# Nanobody substitutions against a reverse transcriptase-like protein

The target is a reverse transcriptase-like protein from Nitrososphaerota.

Target sequence: MGLTVYIDGGAGDDPKYGFFVKENGRARCERAAGLTNMEAEYHALRLALEWLRGEGAQDEEIVVYSDSKTMVSQVNHEYGINSDELRGLAMDIWPIIGEFSSLSLRWIRRRDNPAGKMLGS

Starting nanobody, numbered sequentially rather than by an antibody scheme: EVQLVESGGGVVQPGGSLRLSCAASGFPINKAVMYWYRQAAGIERELIARIFRLGLINYVDSVKGRFTISRDNSENTMYLQMNSLRAEDTGLYYCAKRARDSSGRRILIWGQGTLVTVSS

In silico complex, binder last:
């Protein structure tokens, strides 16, 4: 039994970012005013990781899904990060990821991401 | 010293209900990830439910909708409410606490177990 977390963020008409937990439907959403789409995606990941840390889930098997292939590839060290703002966010996120024994960040298609419906984006 | 003591097991007919308790000592129950496991005869212990420090709860599919995990921090006690019991729910029920040994390896600290028998 593991945890499956979906994240999403966007800068559309009502900018938001957040996460949804598959196993029990727990969801959280925050306003993203002033953020780019990519910054909102990074903040969605940070929010999920901080929440999982608070729950004490560091020793559990966790998969985090995002429909941002760029963010997933950047955080997974497959692509470079050229934006100073995004690099700063990644520098905050990587130590948090390192606290987890078995956490993976994976890409999914937008139509398969239930967090998008939760955010109304 | 960390100790977990289960109680509330017994014999019940199919469709019946039981509430199990796990009394914890040596730590605040809301500062730990806590689990319910069960073990049927001849089978390894299986995880059935867990509750995280801030109240996130997971169940395995076979008990979802029938079993409810909860805790009372003032009593330092975790509960398992079991409804709509079936013969396949028969087994020894354990609570457990996530911990780390001196090497940092992940371990579980177990209670002694309480027996649940579902029979007509």
């Amino acid at each position: 039994m593991g945890l499956t977390v979906y994240i999403d963020g966007g800068a559309g008409d009502d900018p938001k970012y957040g996460f949804f937990v598959k196993e029990n439907g727990r969801a959280r959403c925050e306003r993203a005013a002033g953020l780019t789409n990519m910054e909102a995606e990074y903040h969605a990941l940070r929010l999920a990781l901080e929440w999982l840390r608070g729950e004490g889930a560091q020793d559990e098997e966790i998969v985090v899904y995002s429909d941002s292939k760029t963010m997933v590839s950047q955080v997974n060290h497959e692509y470079g990060i050229n934006s100073d703002e995004l690099r700063g966010l990644a520098m905050d996120i990587w130590p948090i990821i390192g606290e987890f024994s078995s956490l993976s960040l994976r890409w999914i298609r937008r139509r398969d991401n239930p967090a998008g419906k939760m955010l109304g984006s | 010293e960390v100790q977990l003591v289960e109680s509330g097991g017994g014999v019940v007919q199919p469709g019946g209900s039981l509430r199990l308790s796990c009394a914890a000592s040596g730590f605040p129950i809301n500062k730990a990830v806590m689990y319910w496991y069960r073990q049927a005869a001849g089978i390894e212990r299986e995880l059935i439910a867990r509750i995280f420090r801030l109240g996130l709860i997971n169940y395995v599919d076979s008990v979802k909708g029938r079993f409810t995990i909860s805790r009372d921090n003032s009593e330092n006690t975790m509960y398992l409410q079991m409804n709509s019991l079936r013969a396949e729910d028969t087994g020894l029920y354990y609570c457990a606490k996530r911990a780390r040994d001196s090497s940092g390896r992940r371990i579980l600290i177990w209670g002694q177990g309480t027996l649940v028998t579902v029979s007509s």

All structures and binding changes described here are computed predictions, not measurements.

## 1. What does Asn58Lys do to the starting nanobody?

Predicted affinity falls. Asn58, in the binder's CDR2 loop, rests against target Met1. Lysine is longer and positively charged, and may suit that spot less well, but the mutant has no reliable modelled pose to show why. The starting sequence stays as the baseline.

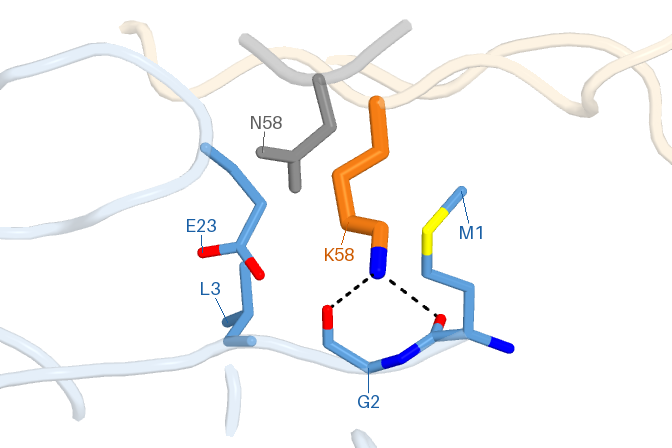
Asn58Lys near target Met1, Gly2, Leu3 and Glu23, with the old side chain gray, the new one orange and target residues blue. Dashes in these pictures mark polar contacts in a single prediction; the discussion ignores those that don't recur across predictions.

## 2. How does Gly55Ser/Leu56Ile fare?

Computed binding goes down. Both original CDR2 residues hydrogen-bond through their backbones to target Glu55, and Leu56 also lies against target Leu3, Asn24 and Trp51. Losing glycine's flexibility or branching the next side chain near the backbone could distort this turn, though the mutant's placement is uncertain.

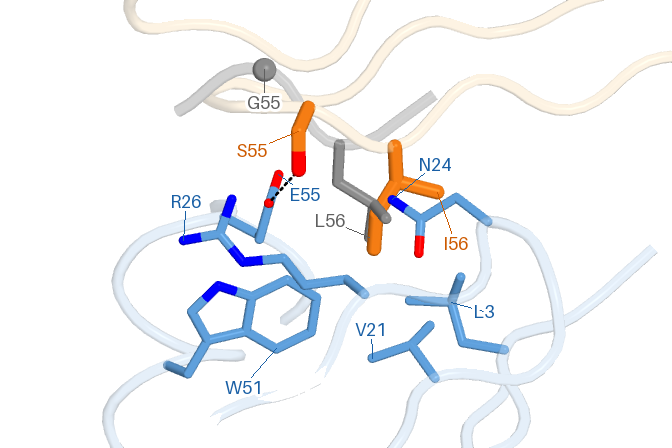
Gly55Ser/Leu56Ile with target Leu3, Asn24, Trp51 and Glu55.

## 3. What happens with Leu54Val?

The predicted affinity falls. In CDR2, Leu54 touches Gly54 and Glu55 of a target helix, and its backbone bonds to that glutamate. The shorter valine may not reach as well, but no dependable structure confirms this.

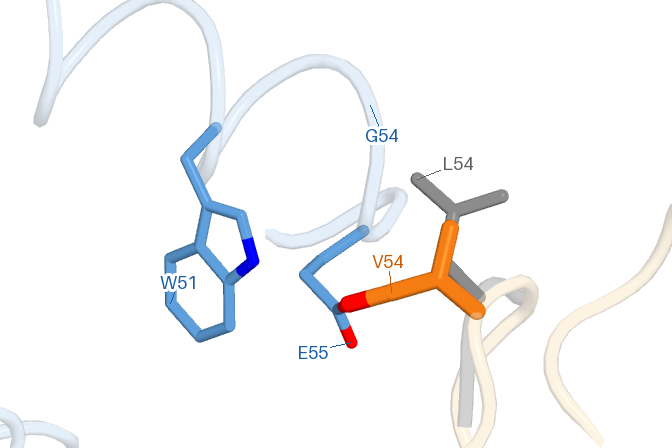
Leu54Val beside target Trp51, Gly54 and Glu55.

## 4. What is the effect of Arg50Phe?

With this substitution, computed binding goes down. Arg50 of CDR2 forms a salt bridge with target Glu60 and leans on target Met1. Phenylalanine cannot pair with an acid, a plausible cause, although the mutant cannot be placed with confidence.

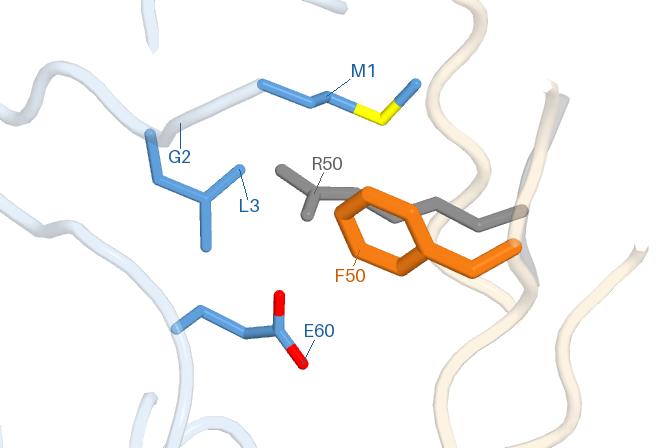
Arg50Phe near target Met1, Gly2, Leu3 and Glu60.

## 5. How does Leu56Phe compare with the baseline?

Predicted affinity rises sharply. Phenylalanine keeps this CDR2 position's contacts with target Leu3, Asn24, Trp51 and Glu55, and also reaches the target's strand residues Val21 and Arg26. The broad ring probably fills this partly hydrophobic patch more completely.

In CDR3, Arg98 gains a salt bridge to target Glu60, and Arg106 a hydrogen bond to the backbone of target Asp59. This mutant becomes the baseline.

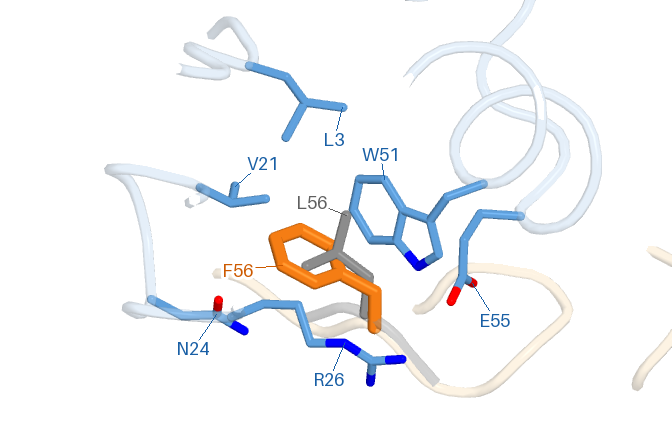
Leu56Phe among target Leu3, Val21, Asn24, Arg26, Trp51 and Glu55.

## 6. What comes of Tyr35Trp?

Computed binding goes down steeply. Tyr35, in CDR1, hydrogen-bonds to target Glu60, whereas tryptophan only grazes it. The bulkier ring apparently cannot replace a well-placed hydroxyl.

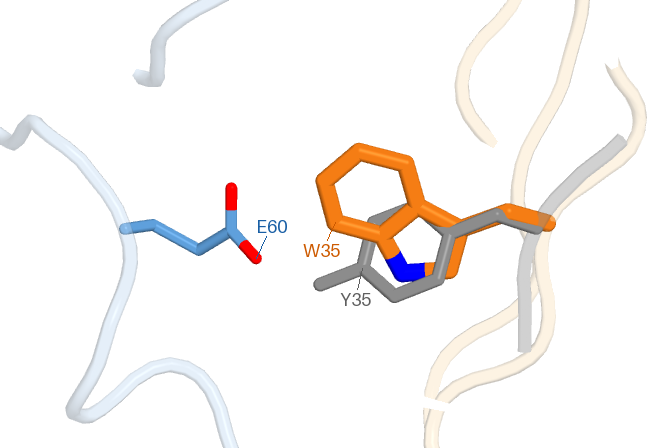
Tyr35Trp next to target Glu60.

## 7. What does Arg53Pro/Ile57Lys change?

Predicted affinity falls a long way. In the baseline's CDR2, Arg53 makes a backbone-to-backbone hydrogen bond with target Glu55, and the Ile57 backbone bonds to target Asn24. Proline restricts the backbone and lacks an amide hydrogen, so it may disrupt this arrangement. No trustworthy pose emerges, however, and the lysine may share the blame.

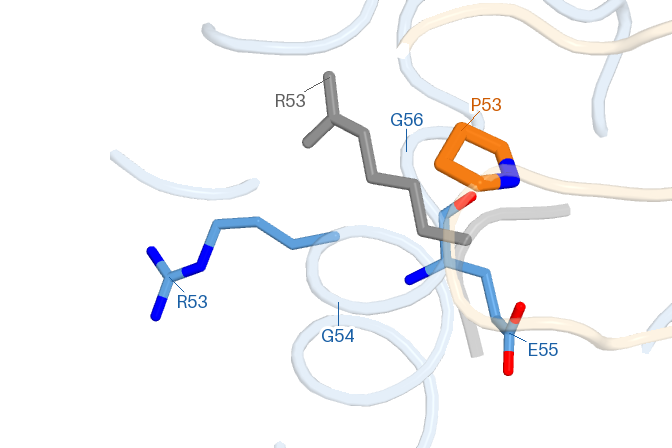
Binder Arg53Pro beside target Arg53, Gly54, Glu55 and Gly56.

## 8. What about Arg100Asn?

Computed binding goes far down. Arg100, in CDR3, forms a salt bridge with target Asp59 that short, neutral asparagine cannot reproduce. That loss is the likely cause, though how the mutant sits remains unresolved.

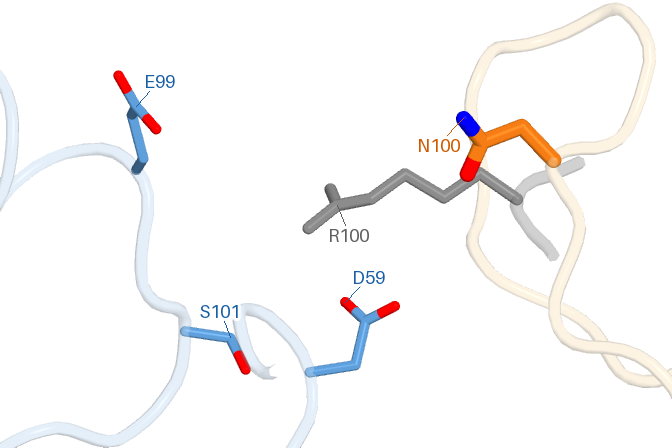
Arg100Asn with target Asp59, Glu99 and Ser101.

## 9. How does Val33Tyr/Arg98His turn out?

Predicted affinity stays about level, so the baseline is kept. In CDR1, Val33 touches target Gly56, while Tyr33 instead meets target Glu60 and hydrogen-bonds to it. In CDR3, His98 trades arginine's salt bridge with Glu60 for a hydrogen bond to target Asp59. Binder Tyr35 also loses its bond to Glu60, and the gains and losses seem to cancel.

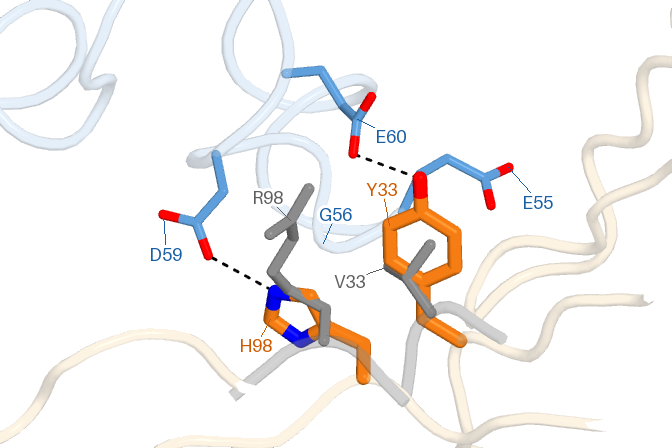
Val33Tyr/Arg98His near target Glu55, Gly56, Asp59 and Glu60.

## 10. What follows from Arg53Gln/Arg100Leu?

For this pair, computed binding goes down. Gln53 preserves the CDR2 contacts with target Glu55 and Gly56, but Leu100 loses the CDR3 salt bridge and hardly reaches target Asp59. Together with Arg100Asn, this suggests that the charge at position 100 matters.

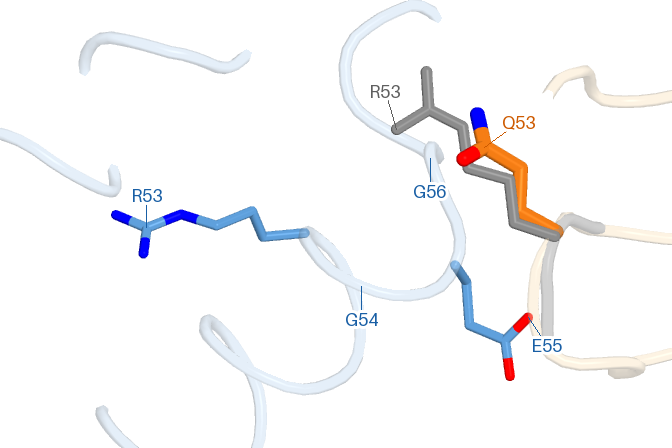
Binder Arg53Gln alongside target Arg53, Gly54, Glu55 and Gly56.

## 11. What does Arg98Asn/Ala99Ser do?

Computed binding goes up, and both CDR3 substitutions join the baseline. Asn98 gives up the salt bridge to target Glu60 and hydrogen-bonds to target Asp59, which arginine only lay against. Position 99 has no lasting target contact before or after. A compact polar residue may fit better at 98, or serine may help shape the loop; the two effects are not separated.

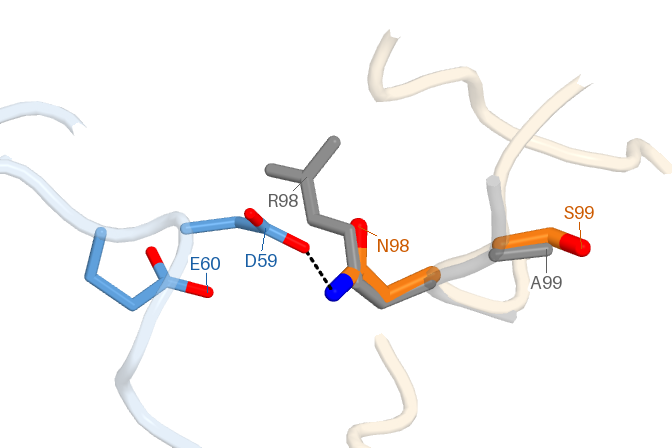
Arg98Asn/Ala99Ser with target Asp59 and Glu60.

## 12. What is the result of Asn58Asp/Leu108Asp?

Predicted affinity rises, making this mutant the baseline. Asn58 of CDR2 by now only brushes the target, whereas Asp58 settles against target Met1 and Glu23. Binder Arg50 gains contact with target Leu3, while binder Phe56 loses its backbone bond to target Glu55.

Position 108, in CDR3, makes no steady target contact in either form. Closer packing may help, but aspartate beside a glutamate is no obvious match, and neither substitution can be credited alone.

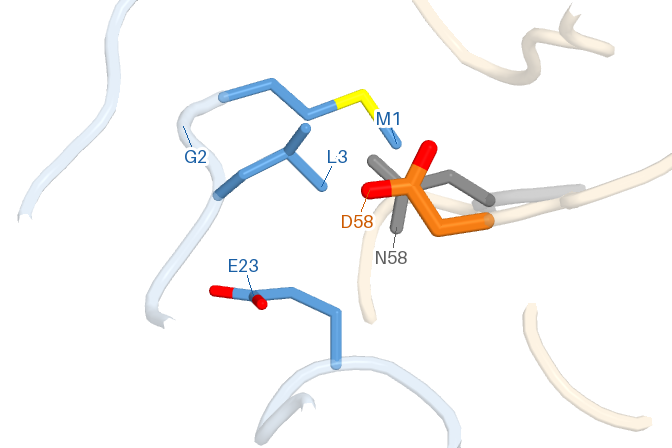
Asn58Asp near target Met1, Gly2, Leu3 and Glu23.

## 13. How does Phe52Met/Arg106Asn perform?

Predicted affinity falls sharply. In CDR2, Met52 touches the same target residues as phenylalanine: Leu3, Glu55, Ala57 and Glu60. In CDR3, Asn106 scarcely meets target Asp59 and loses arginine's hydrogen bond to its backbone. That loss, or exchanging a rigid ring for a flexible chain, could be responsible. New hydrogen bonds from binder Arg50 to target Met1 and from binder Phe56 to target Glu55 do not compensate.

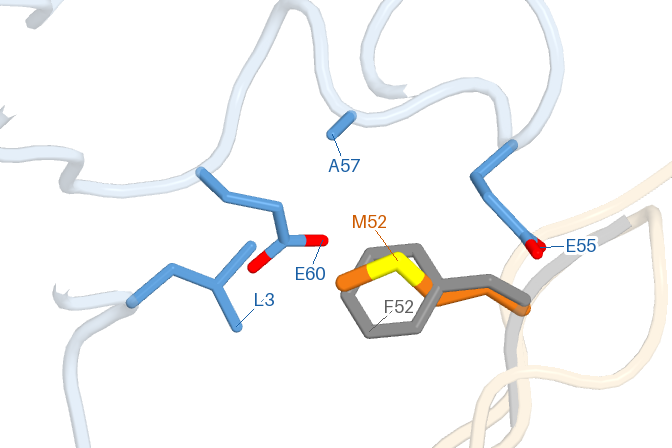
Phe52Met among target Leu3, Glu55, Ala57 and Glu60.

## 14. What happens with Phe56Leu/Asn98Gly?

Computed binding goes down by a wide margin. Leucine in CDR2 no longer reaches target Val21 and Arg26, and glycine in CDR3 drops the hydrogen bond to target Asp59.

CDR3 also seems to rearrange. Its Arg100 and Arg106 lose hold of Asp59, and its Asp101 brings a like charge close to that residue, although Ser102 and Ser103 form new hydrogen bonds to the target. The result agrees with the benefit of Leu56Phe alone, and glycine's flexibility may add to the cost.

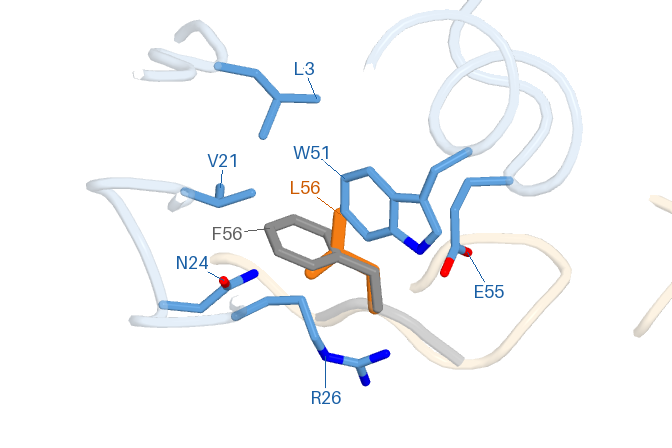
Phe56Leu with target Leu3, Val21, Asn24, Arg26, Trp51 and Glu55.

## 15. What does Arg50Gln/Tyr59Arg bring?

It brings a large fall in predicted affinity. In CDR2, Gln50 still touches target Met1 but loses arginine's other links to the target: the Glu60 salt bridge, the bond to the Gly2 backbone and the Leu3 contact. Binder Tyr35 and Phe52 lose some packing too. Position 59 only skims Met1 with either side chain, so the loss of Arg50 is the likelier cause.

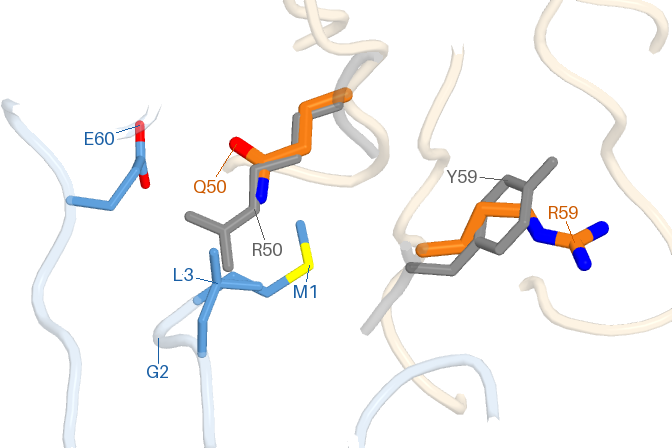
Arg50Gln/Tyr59Arg near target Met1, Gly2, Leu3 and Glu60.

## 16. How does Arg53Tyr/Asp58His compare?

Computed binding goes down. Both CDR2 positions keep their target partners, Glu55 and Gly56 for Tyr53, and Met1 and Glu23 for His58. Elsewhere, binder Val33 parts from target Gly56 and binder Arg50 stops packing against Met1, while binder Arg106 gains a salt bridge with target Glu60. These mixed shifts offer no clear explanation.

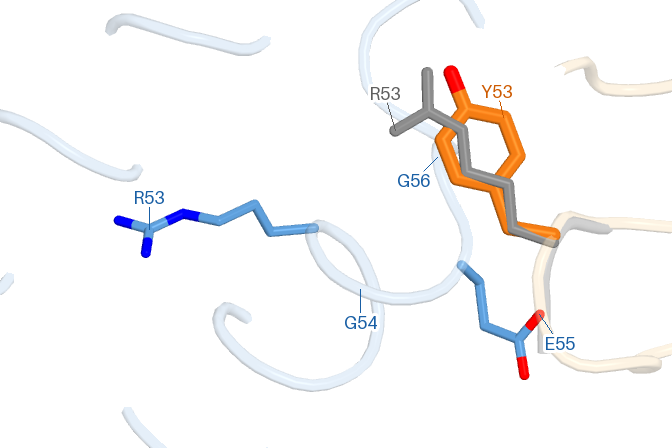
Binder Arg53Tyr beside target Arg53, Gly54, Glu55 and Gly56.

## 17. What is the effect of Ile57Thr/Ser99Gly?

Here predicted affinity falls. Thr57 retains the CDR2 backbone bond to target Asn24, and position 99 still has no steady target contact. However, binder Asn98 loses its bond to target Asp59, and binder Arg50 leaves target Leu3. Glycine may loosen CDR3, though threonine could also contribute.

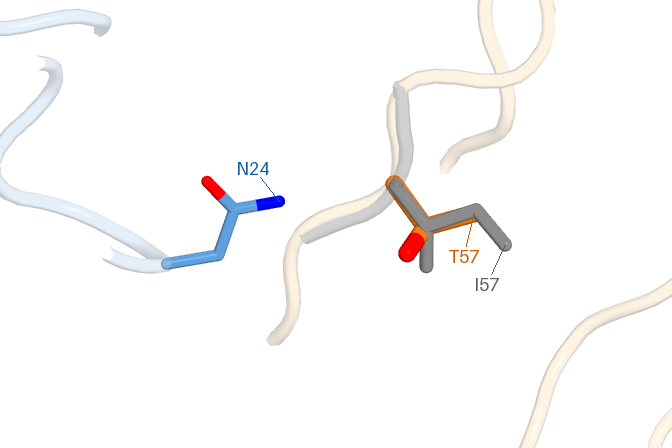
Ile57Thr next to target Asn24.

## 18. How does Ile57Thr/Arg105Gly fare?

Computed binding goes down, and the baseline stands. Thr57 again keeps its bond to target Asn24, and CDR3 position 105 has no stable target contact as either residue, so the contacts do not explain the result. Ile57Thr is shared with the previous mutant but is never tested alone.

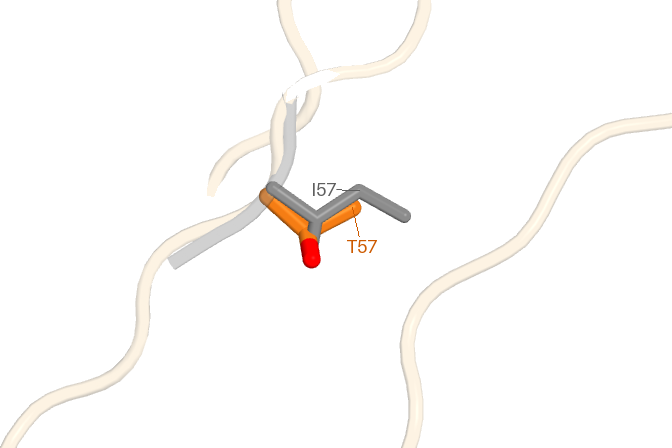
Ile57Thr, with no target residue near enough to be drawn.

## Which design ranks highest, and what does the target want?

Mutant 12 is the best overall. It carries Leu56Phe/Asn58Asp/Arg98Asn/Ala99Ser/Leu108Asp, with a confidently modelled interface and a predicted affinity far above that of the start.

Final sequence: EVQLVESGGGVVQPGGSLRLSCAASGFPINKAVMYWYRQAAGIERELIARIFRLGFIDYVDSVKGRFTISRDNSENTMYLQMNSLRAEDTGLYYCAKNSRDSSGRRIDIWGQGTLVTVSS

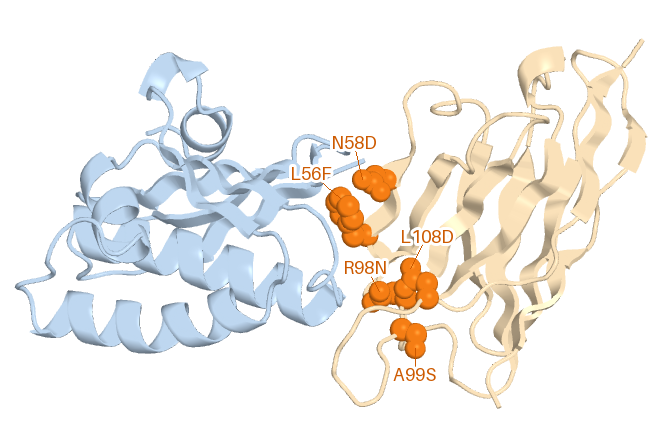
The whole final complex, with the target pale blue, the binder pale orange and side chains that differ from the start as orange spheres.

The predictions favor a CDR2 that covers the target's patch around Leu3 and Trp51. Phenylalanine at binder position 56 is the clearest preference, with Phe52 packing nearby. The backbone of binder residues 53 to 55 holds target Glu55, and that of Ile57 holds target Asn24.

They also favor positive charges and hydrogen-bond donors facing the target's acidic loop: Arg50 and Tyr35 for target Glu60, and Arg100, Arg106 and Asn98 for target Asp59. Arg98Asn/Ala99Ser and Asn58Asp/Leu108Asp are supported only as pairs.

The single substitutions argue against neutral replacements for binder Arg50 or Arg100, tryptophan at 35, valine at 54 and lysine at 58. Paired substitutions suggest, less directly, keeping Phe52, Gly55, Ile57 and Arg106, and avoiding proline at 53 and extra glycines in CDR3.